Designing a minibinder against CysA

The target is CysA, the ATP-binding protein of a sulfate and thiosulfate importer. Its binding site centres on a loop rich in hydrophobic residues, with neighbouring helices and a strand adding both polar and nonpolar groups.

Target sequence: MLQVQIMKQRTHFALEVSFTVHNEIVVLFGPSGSGKTSILECIAGLLTPDAALISLHGQELCTPVSSVPPQKRNIGYVFQDYALFPHMTVEKNILYGIDSKKQAVDKAFLEQICETLGIRHLWKSFPTHISGGEKQRVALARALAVKPALLLLDEPLSALDPATRAECQDELLRLHQLWNIPVLLVTHDEAEAYKLGNRILRLRSGRIEEEVLLQPPVSATRQKS

Starting binder, 63 residues: MSEERKKLIKEAEELRKELLKKSLEHGITEQQFKKRMRQALFLGFGEPRDAVKFFKEFIEKYN

Structure prediction before any mutation:
């Protein structure tokens, strides 16, 4: 469970939010400039809040007197522009965090992720030789490879055409069922929020205005009449 | 902080500046560069030696 309380003065408003994320997909939904990315960056340790209480599975990540460095928070983060390393193959990009942290490779887990995302055939390719949808899938695999306790997604599908976006959304739902960790997803796309989220937090000018509770996403082959 | 660690931090800072310069020459915006550096930090190059290695390998791509 992720627990978040953040206060941060921004140029045009005071960011002030309090919420929790269980083993579910929670969507932060709102217009550009509402504070969505700032919230993710505070949780990741990439932006310093004025005051915060942030904990993940009972571990304090940020308090008024202490802050865990980003690389030690056990968080997967997919940035909006994916930020793949162009000098590394897909394989090296995906394994970068494991290698940097000197972790053992869970080969079966990685094969399962790459198979689910349909990117096994790309392992020897460089990012400049693959499509935007393939880049997104590689970035997601990289974030998951370290087996994080929380996944943060910053408009992960915003640059994709509608058909590729729909495919990636379905893949994300399938991966969440397999991994079942807290996911906090930022989007300005209302249809995406309703498709992916178990809950939606509507954000305006640094405040949560509304919470919408949704049914859990259905990704199984069960049919209803 | 050890003298070796301080030396590695300084080397990493100089290599970052060189990598930024080469990235701009190759059409990468400063915003794109900063996001790449944030991702690398987040994934694990928090130690100066790892940062030096990452920057050297990346710079060599442009040579």
């Amino acid at each position: 469970m992720l627990q978040v309380q953040i206060m941060k003065q921004r140029t045009h408003f005071a960011l002030e939010v309090s919420f929790t994320v269980h083993n579910e997909i929670v969507v932060l939904f709102g217009p550009s400039g509402s504070g969505k990315t700032s919230i993710l960056e505070c949780i990741a340790g990439l932006l310093t809040p004025d005051a915060a209480l942030i904990s993940l599975h009972g571990q304090e990540l940020c308090t008024p007197v202490s802050s865990v460095p980003p690389q030690k928070r056990n968080i997967g983060y997919v940035f909006q522009d994916y930020a793949l390393f162009p000098h590394m193959t897909v394989e090296k990009n995906i394994l970068y965090g494991i290698d940097s942290k000197k972790q053992a490779v869970d080969k079966a887990f990685l094969e399962q992720i790459c198979e689910t995302l349909g990117i096994r055939h790309l392992w020897k390719s460089f990012p400049t030789h693959i499509s935007g949808g393939e880049k997104q899938r590689v970035a997601l695999a990289r974030a998951l490879a370290v087996k994080p306790a929380l996944l943060l997604l910053d408009e992960p599908l915003s640059a994709l055409d509608p058909a590729t976006r729909a495919e990636c959304q379905d893949e994300l739902l399938r991966l969440h069922q397999l991994w079942n960790i807290p996911v906090l997803l930022v989007t300005h796309d209302e249809a995406e929020a309703y498709k992916l989220g178990n809950r939606i937090l509507r954000l305006r000018s640094g405040r949560i205005e509304e919470e919408v509770l949704l049914q859990p996403p259905v990704s199984a082959t069960r049919q209803k009449s | 902080m050890s003298e070796e660690r301080k030396k590695l931090i300084k080397e990493a800072e100089e290599l970052r500046k060189e990598l930024l310069k080469k990235s701009l020459e190759h059409g990468i915006t400063e915003q794109q560069f900063k996001k790449r550096m944030r991702q690398a930090l987040f994934l694990g190059f928090g130690e100066p030696r790892d940062a030096v290695k990452f920057f050297k390998e990346f710079i060599e791509k442009y040579n």

All structures and outcomes here are computed, and none has been measured in an experiment. Each variant makes one mutation in the binder and is compared with the parent, the best design so far.

Binder Phe54, in helix 3, packs against target Phe85, His87, Met88 and Tyr96. Does tyrosine in place of Phe54 compromise predicted binding?

Prediction: Yes, it compromises it. No reliable bound structure emerges, so the cause is uncertain, but this largely hydrophobic patch may not accommodate an added hydroxyl.

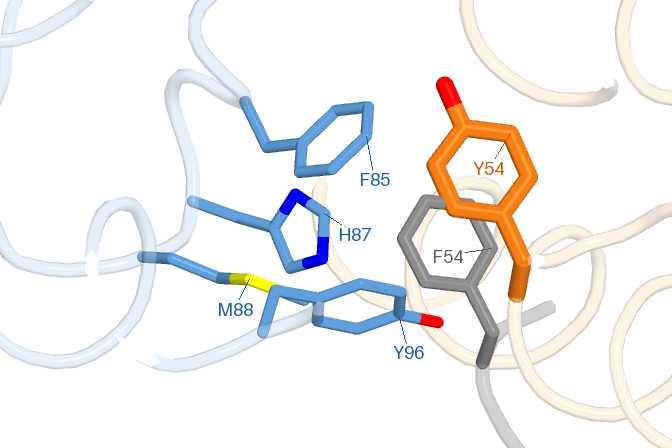
Tyrosine (orange) in place of Phe54 (gray), with target Phe85, His87, Met88 and Tyr96 in blue. Dashes in these pictures mark polar contacts in a single prediction; the text follows the consensus of the predictions, so the two can differ.

One helical turn along, binder Phe58 rests on target Pro86 and His87. Does isoleucine in place of Phe58 strengthen or weaken the modelled complex?

Prediction: It weakens it. The binder cannot be placed with confidence. Isoleucine branches close to the backbone, which may suit this helical position poorly.

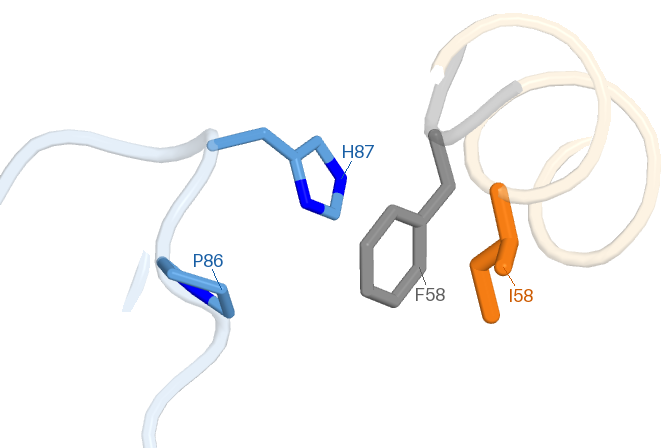
Isoleucine in place of Phe58, with target Pro86 and His87.

Binder Leu43, in helix 2, lies against target Phe85, Tyr96, Gly97 and Arg142. With glutamate in place of Leu43, is binding expected to be tighter or looser?

Prediction: Looser. The binding geometry is uncertain, though burying a charge among aromatic rings is probably costly, even with an arginine nearby.

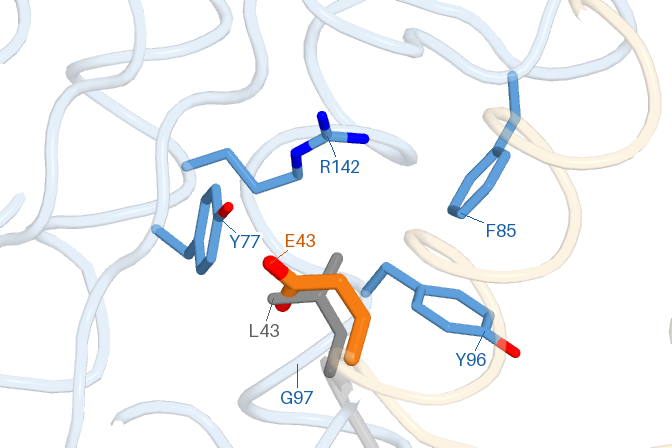
Glutamate in place of Leu43, with target Tyr77, Phe85, Tyr96, Gly97 and Arg142.

Binder Glu57, in helix 3, only grazes target His87. Does tyrosine in place of Glu57 compromise predicted binding?

Prediction: Yes, it does. There is no dependable model of the complex, and the original glancing contact does not explain the loss.

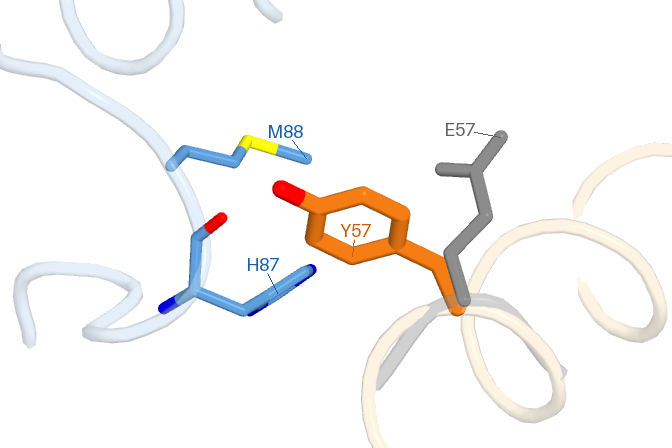
Tyrosine in place of Glu57, overlaid on the parent's pose, with target His87 and Met88.

Binder Gln32, in helix 2, just reaches target Asp81. Does tyrosine in place of Gln32 strengthen or weaken the modelled complex?

Prediction: It does neither. Tyrosine also stays at the margin, and a new salt bridge from binder Lys35 to target Asp81 brings no evident benefit. The starting design remains the parent.

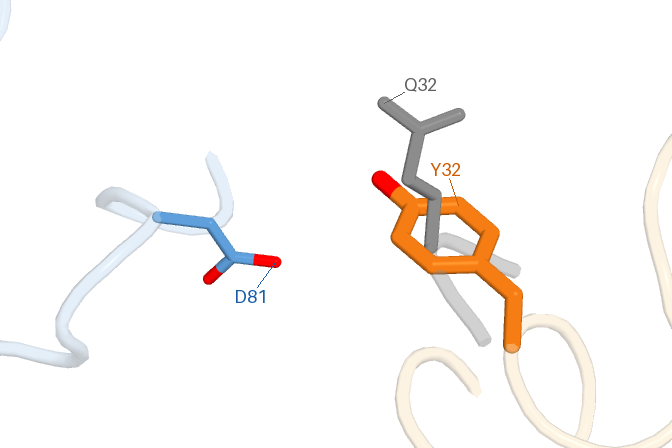
Tyrosine in place of Gln32, with target Asp81.

Binder Gly46, in the loop after helix 2, brushes target Gln71. With serine in place of Gly46, is binding expected to be tighter or looser?

Prediction: Neither; computed affinity about matches that of the parent, which is retained. Serine settles against target Gln71, a contact perhaps too peripheral to matter.

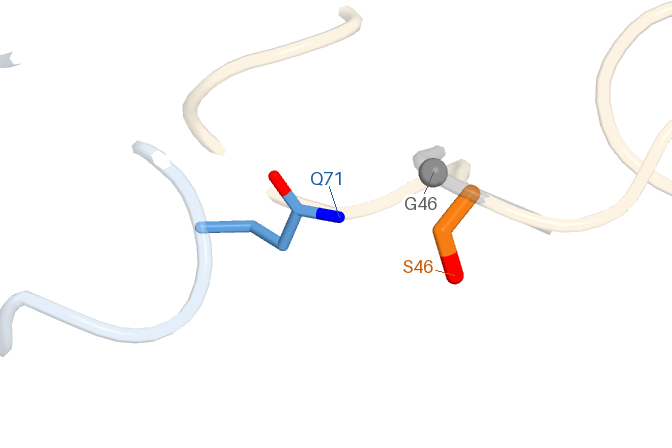
Serine in place of Gly46, with target Gln71.

Binder Lys61, in helix 3, leans on target His87. Does tyrosine in place of Lys61 compromise predicted binding?

Prediction: No, it is a large improvement, and this variant becomes the parent. Tyrosine meets both Pro86 and His87 of the target, and its flat ring probably covers their rings better than a flexible lysine can. Elsewhere, binder Lys35 and Arg38 reach target Phe79 and binder Leu41 reaches target Pro70, while binder Phe42 leaves target Ile75 and Gly76.

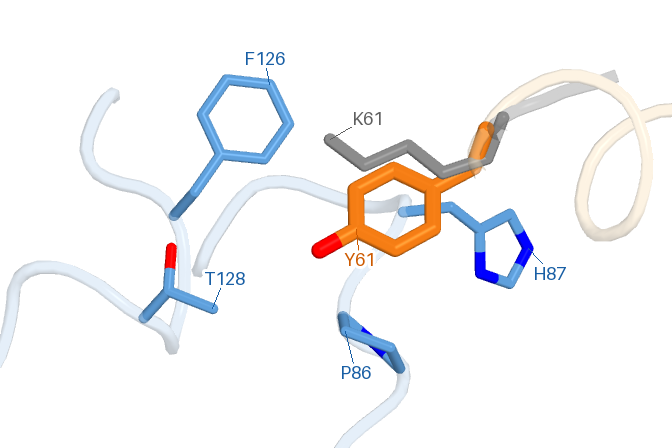
Tyrosine in place of Lys61, with target Pro86, His87, Phe126 and Thr128.

Binder Gly44, in the loop, lightly touches target Ser100 and Lys101. Does glutamine in place of Gly44 strengthen or weaken the modelled complex?

Prediction: It weakens it greatly. Glutamine contacts and hydrogen-bonds to target Tyr96, but binder Gln39 loses its hydrogen bond to the backbone of target Tyr77. The turn may need glycine's small size or flexibility to keep helix 2 seated.

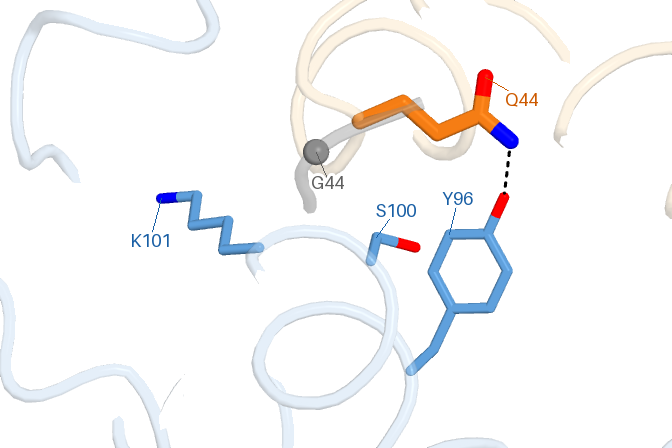
Glutamine in place of Gly44, with target Tyr96, Ser100 and Lys101.

Binder Phe58 still rests on target Pro86 and His87. With histidine in place of Phe58, is binding expected to be tighter or looser?

Prediction: Looser. Histidine touches the same residues, so the difference may lie in its smaller, more polar ring making a poorer hydrophobic contact.

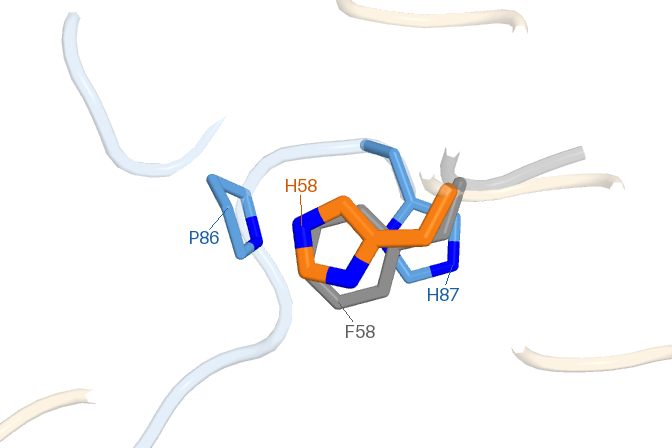
Histidine in place of Phe58, with target Pro86 and His87.

Binder Phe42, in helix 2, contacts target Ala44, Leu46, Pro70, Tyr77 and Phe79, and its backbone hydrogen-bonds to target Lys101. Does isoleucine in place of Phe42 compromise predicted binding?

Prediction: No, it is an improvement, and the mutation joins Tyr61 in the parent. Isoleucine keeps the backbone bond and the contacts with target Leu46, Tyr77 and Phe79. Binder Arg38 gains a hydrogen bond to the backbone of target Leu46, while binder Leu41 loses contact with target Gln71. The smaller side chain may let the helix settle more comfortably.

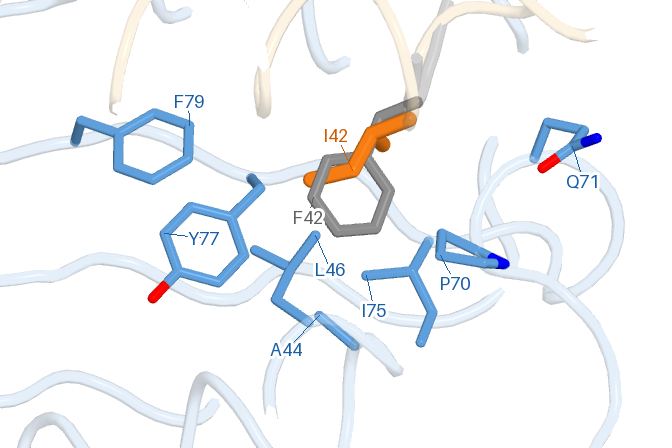
Isoleucine in place of Phe42, with target residues including Ala44, Leu46, Pro70, Tyr77 and Phe79.

Binder Gln39, in helix 2, hydrogen-bonds to the backbone of target Tyr77 amid target Phe79, Ala83, Phe85 and Arg142. Does leucine in place of Gln39 strengthen or weaken the modelled complex?

Prediction: It weakens it. Leucine keeps the surrounding contacts but cannot make the hydrogen bond, which probably anchors the helix. Binder Arg38 also loses target Phe79, and binder Leu43 loses target Phe85.

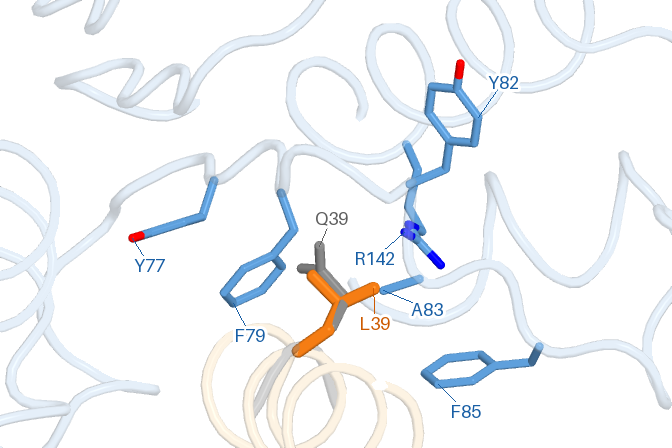
Leucine in place of Gln39, with target Tyr77, Phe79, Tyr82, Ala83, Phe85 and Arg142.

Binder Leu43 still touches target Phe85, Tyr96, Gly97 and Arg142. With proline in place of Leu43, is binding expected to be tighter or looser?

Prediction: Looser. Of those contacts, proline keeps only target Tyr96 and Gly97. New hydrogen bonds reach target Tyr96, Ser100 and Arg142, but those from binder Gln39 to target Tyr77 and binder Ile42 to target Lys101 disappear. Proline probably distorts the end of helix 2.

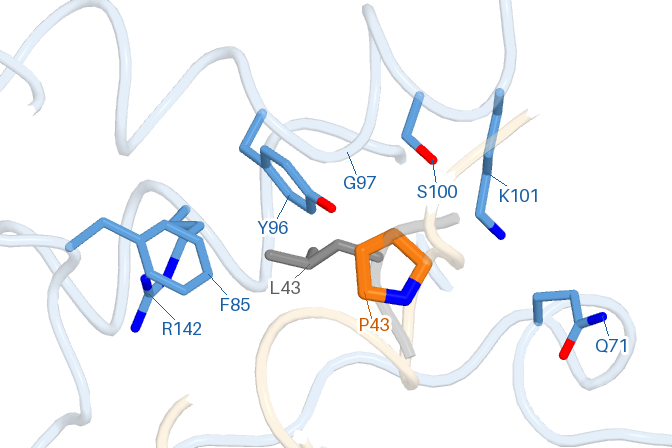
Proline in place of Leu43, with target residues including Phe85, Tyr96, Gly97, Ser100 and Arg142.

Binder Phe58 lies against target Pro86 and His87 in this parent too. Does tyrosine in place of Phe58 compromise predicted binding?

Prediction: No, it about matches the parent, which keeps phenylalanine. The ring holds the same contacts, and the hydroxyl appears neither to help nor to hinder.

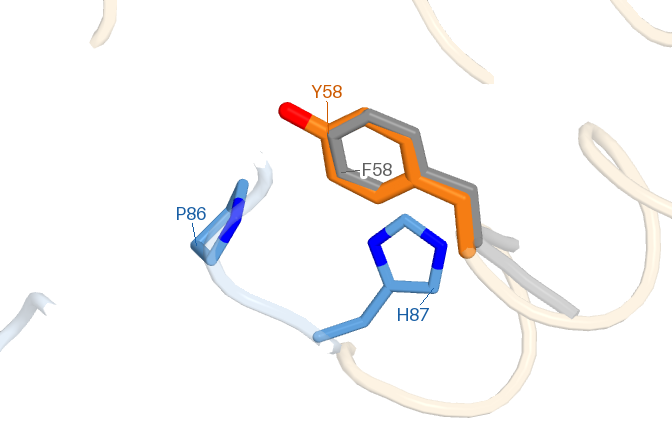
Tyrosine in place of Phe58, with target Pro86 and His87.

Binder Phe45, in the loop, makes only glancing contact with target Tyr96. Does asparagine in place of Phe45 strengthen or weaken the modelled complex?

Prediction: It strengthens it, and this variant becomes the parent. Asparagine hydrogen-bonds to the backbone of target Ser100. Further hydrogen bonds join binder Arg36 to the backbone of target Leu84, and the backbone of binder Gly44 to target Lys101. These polar contacts seem to outweigh the packing lost between binder Gln39 and target Ala83, and between binder Leu43 and target Phe85.

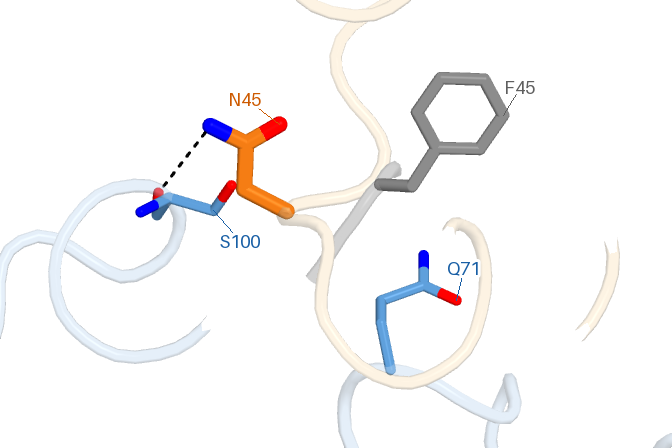
Asparagine in place of Phe45, with the earlier binder overlaid on the variant's pose beside target Gln71 and Ser100.

Binder Phe58 continues to cover target Pro86 and His87. With leucine in place of Phe58, is binding expected to be tighter or looser?

Prediction: Neither; computed affinity is about the same, and the parent stands. Leucine keeps those contacts, and binder Gln39 regains target Ala83. An aromatic ring therefore seems optional here. Isoleucine's poorer result may reflect its branching, though it was tried in a different parent.

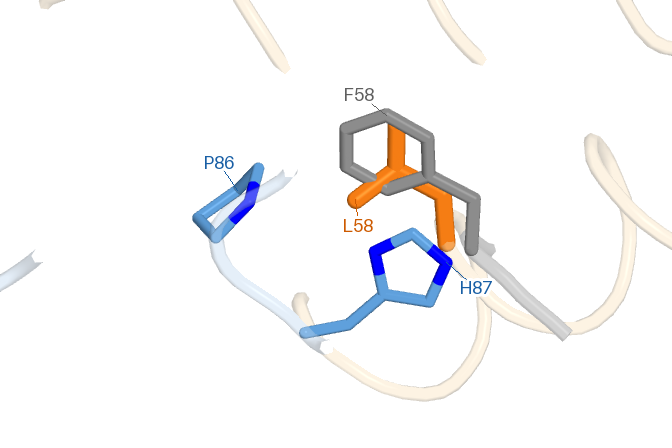
Leucine in place of Phe58, with target Pro86 and His87.

The best design overall has tyrosine in place of Lys61, isoleucine in place of Phe42 and asparagine in place of Phe45. Its interface is confidently modelled, and its predicted binding is far better than the starting design's.

Final binder: MSEERKKLIKEAEELRKELLKKSLEHGITEQQFKKRMRQALILGNGEPRDAVKFFKEFIEYYN

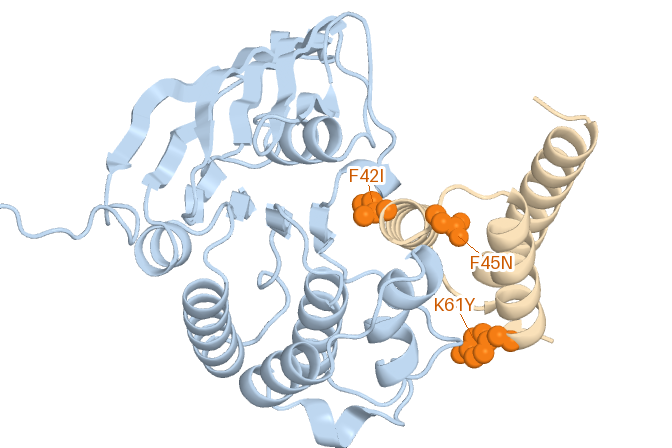
The final complex, with the target pale blue, the binder pale orange and the side chains that differ from the start as orange spheres.

Against this target, the predictions favor an interface carried by helix 2, the following loop and helix 3. In helix 2, binder Arg38 forms a salt bridge with target Glu41, binder Gln39 offers an amide to the backbone of target Tyr77, and binder Ile42 and Leu43 supply medium-sized hydrophobic side chains. The binder's loop does best with glycine at 44 and a small hydrogen-bonding residue, asparagine, at 45. Helix 3 covers the target loop from Phe85 to Met88, favoring phenylalanine at binder position 54, phenylalanine, tyrosine or leucine at 58, and tyrosine at 61. The predictions disfavor a binder with leucine at 39, glutamate or proline at 43, tyrosine at 54 or 57, isoleucine or histidine at 58, and especially glutamine at 44.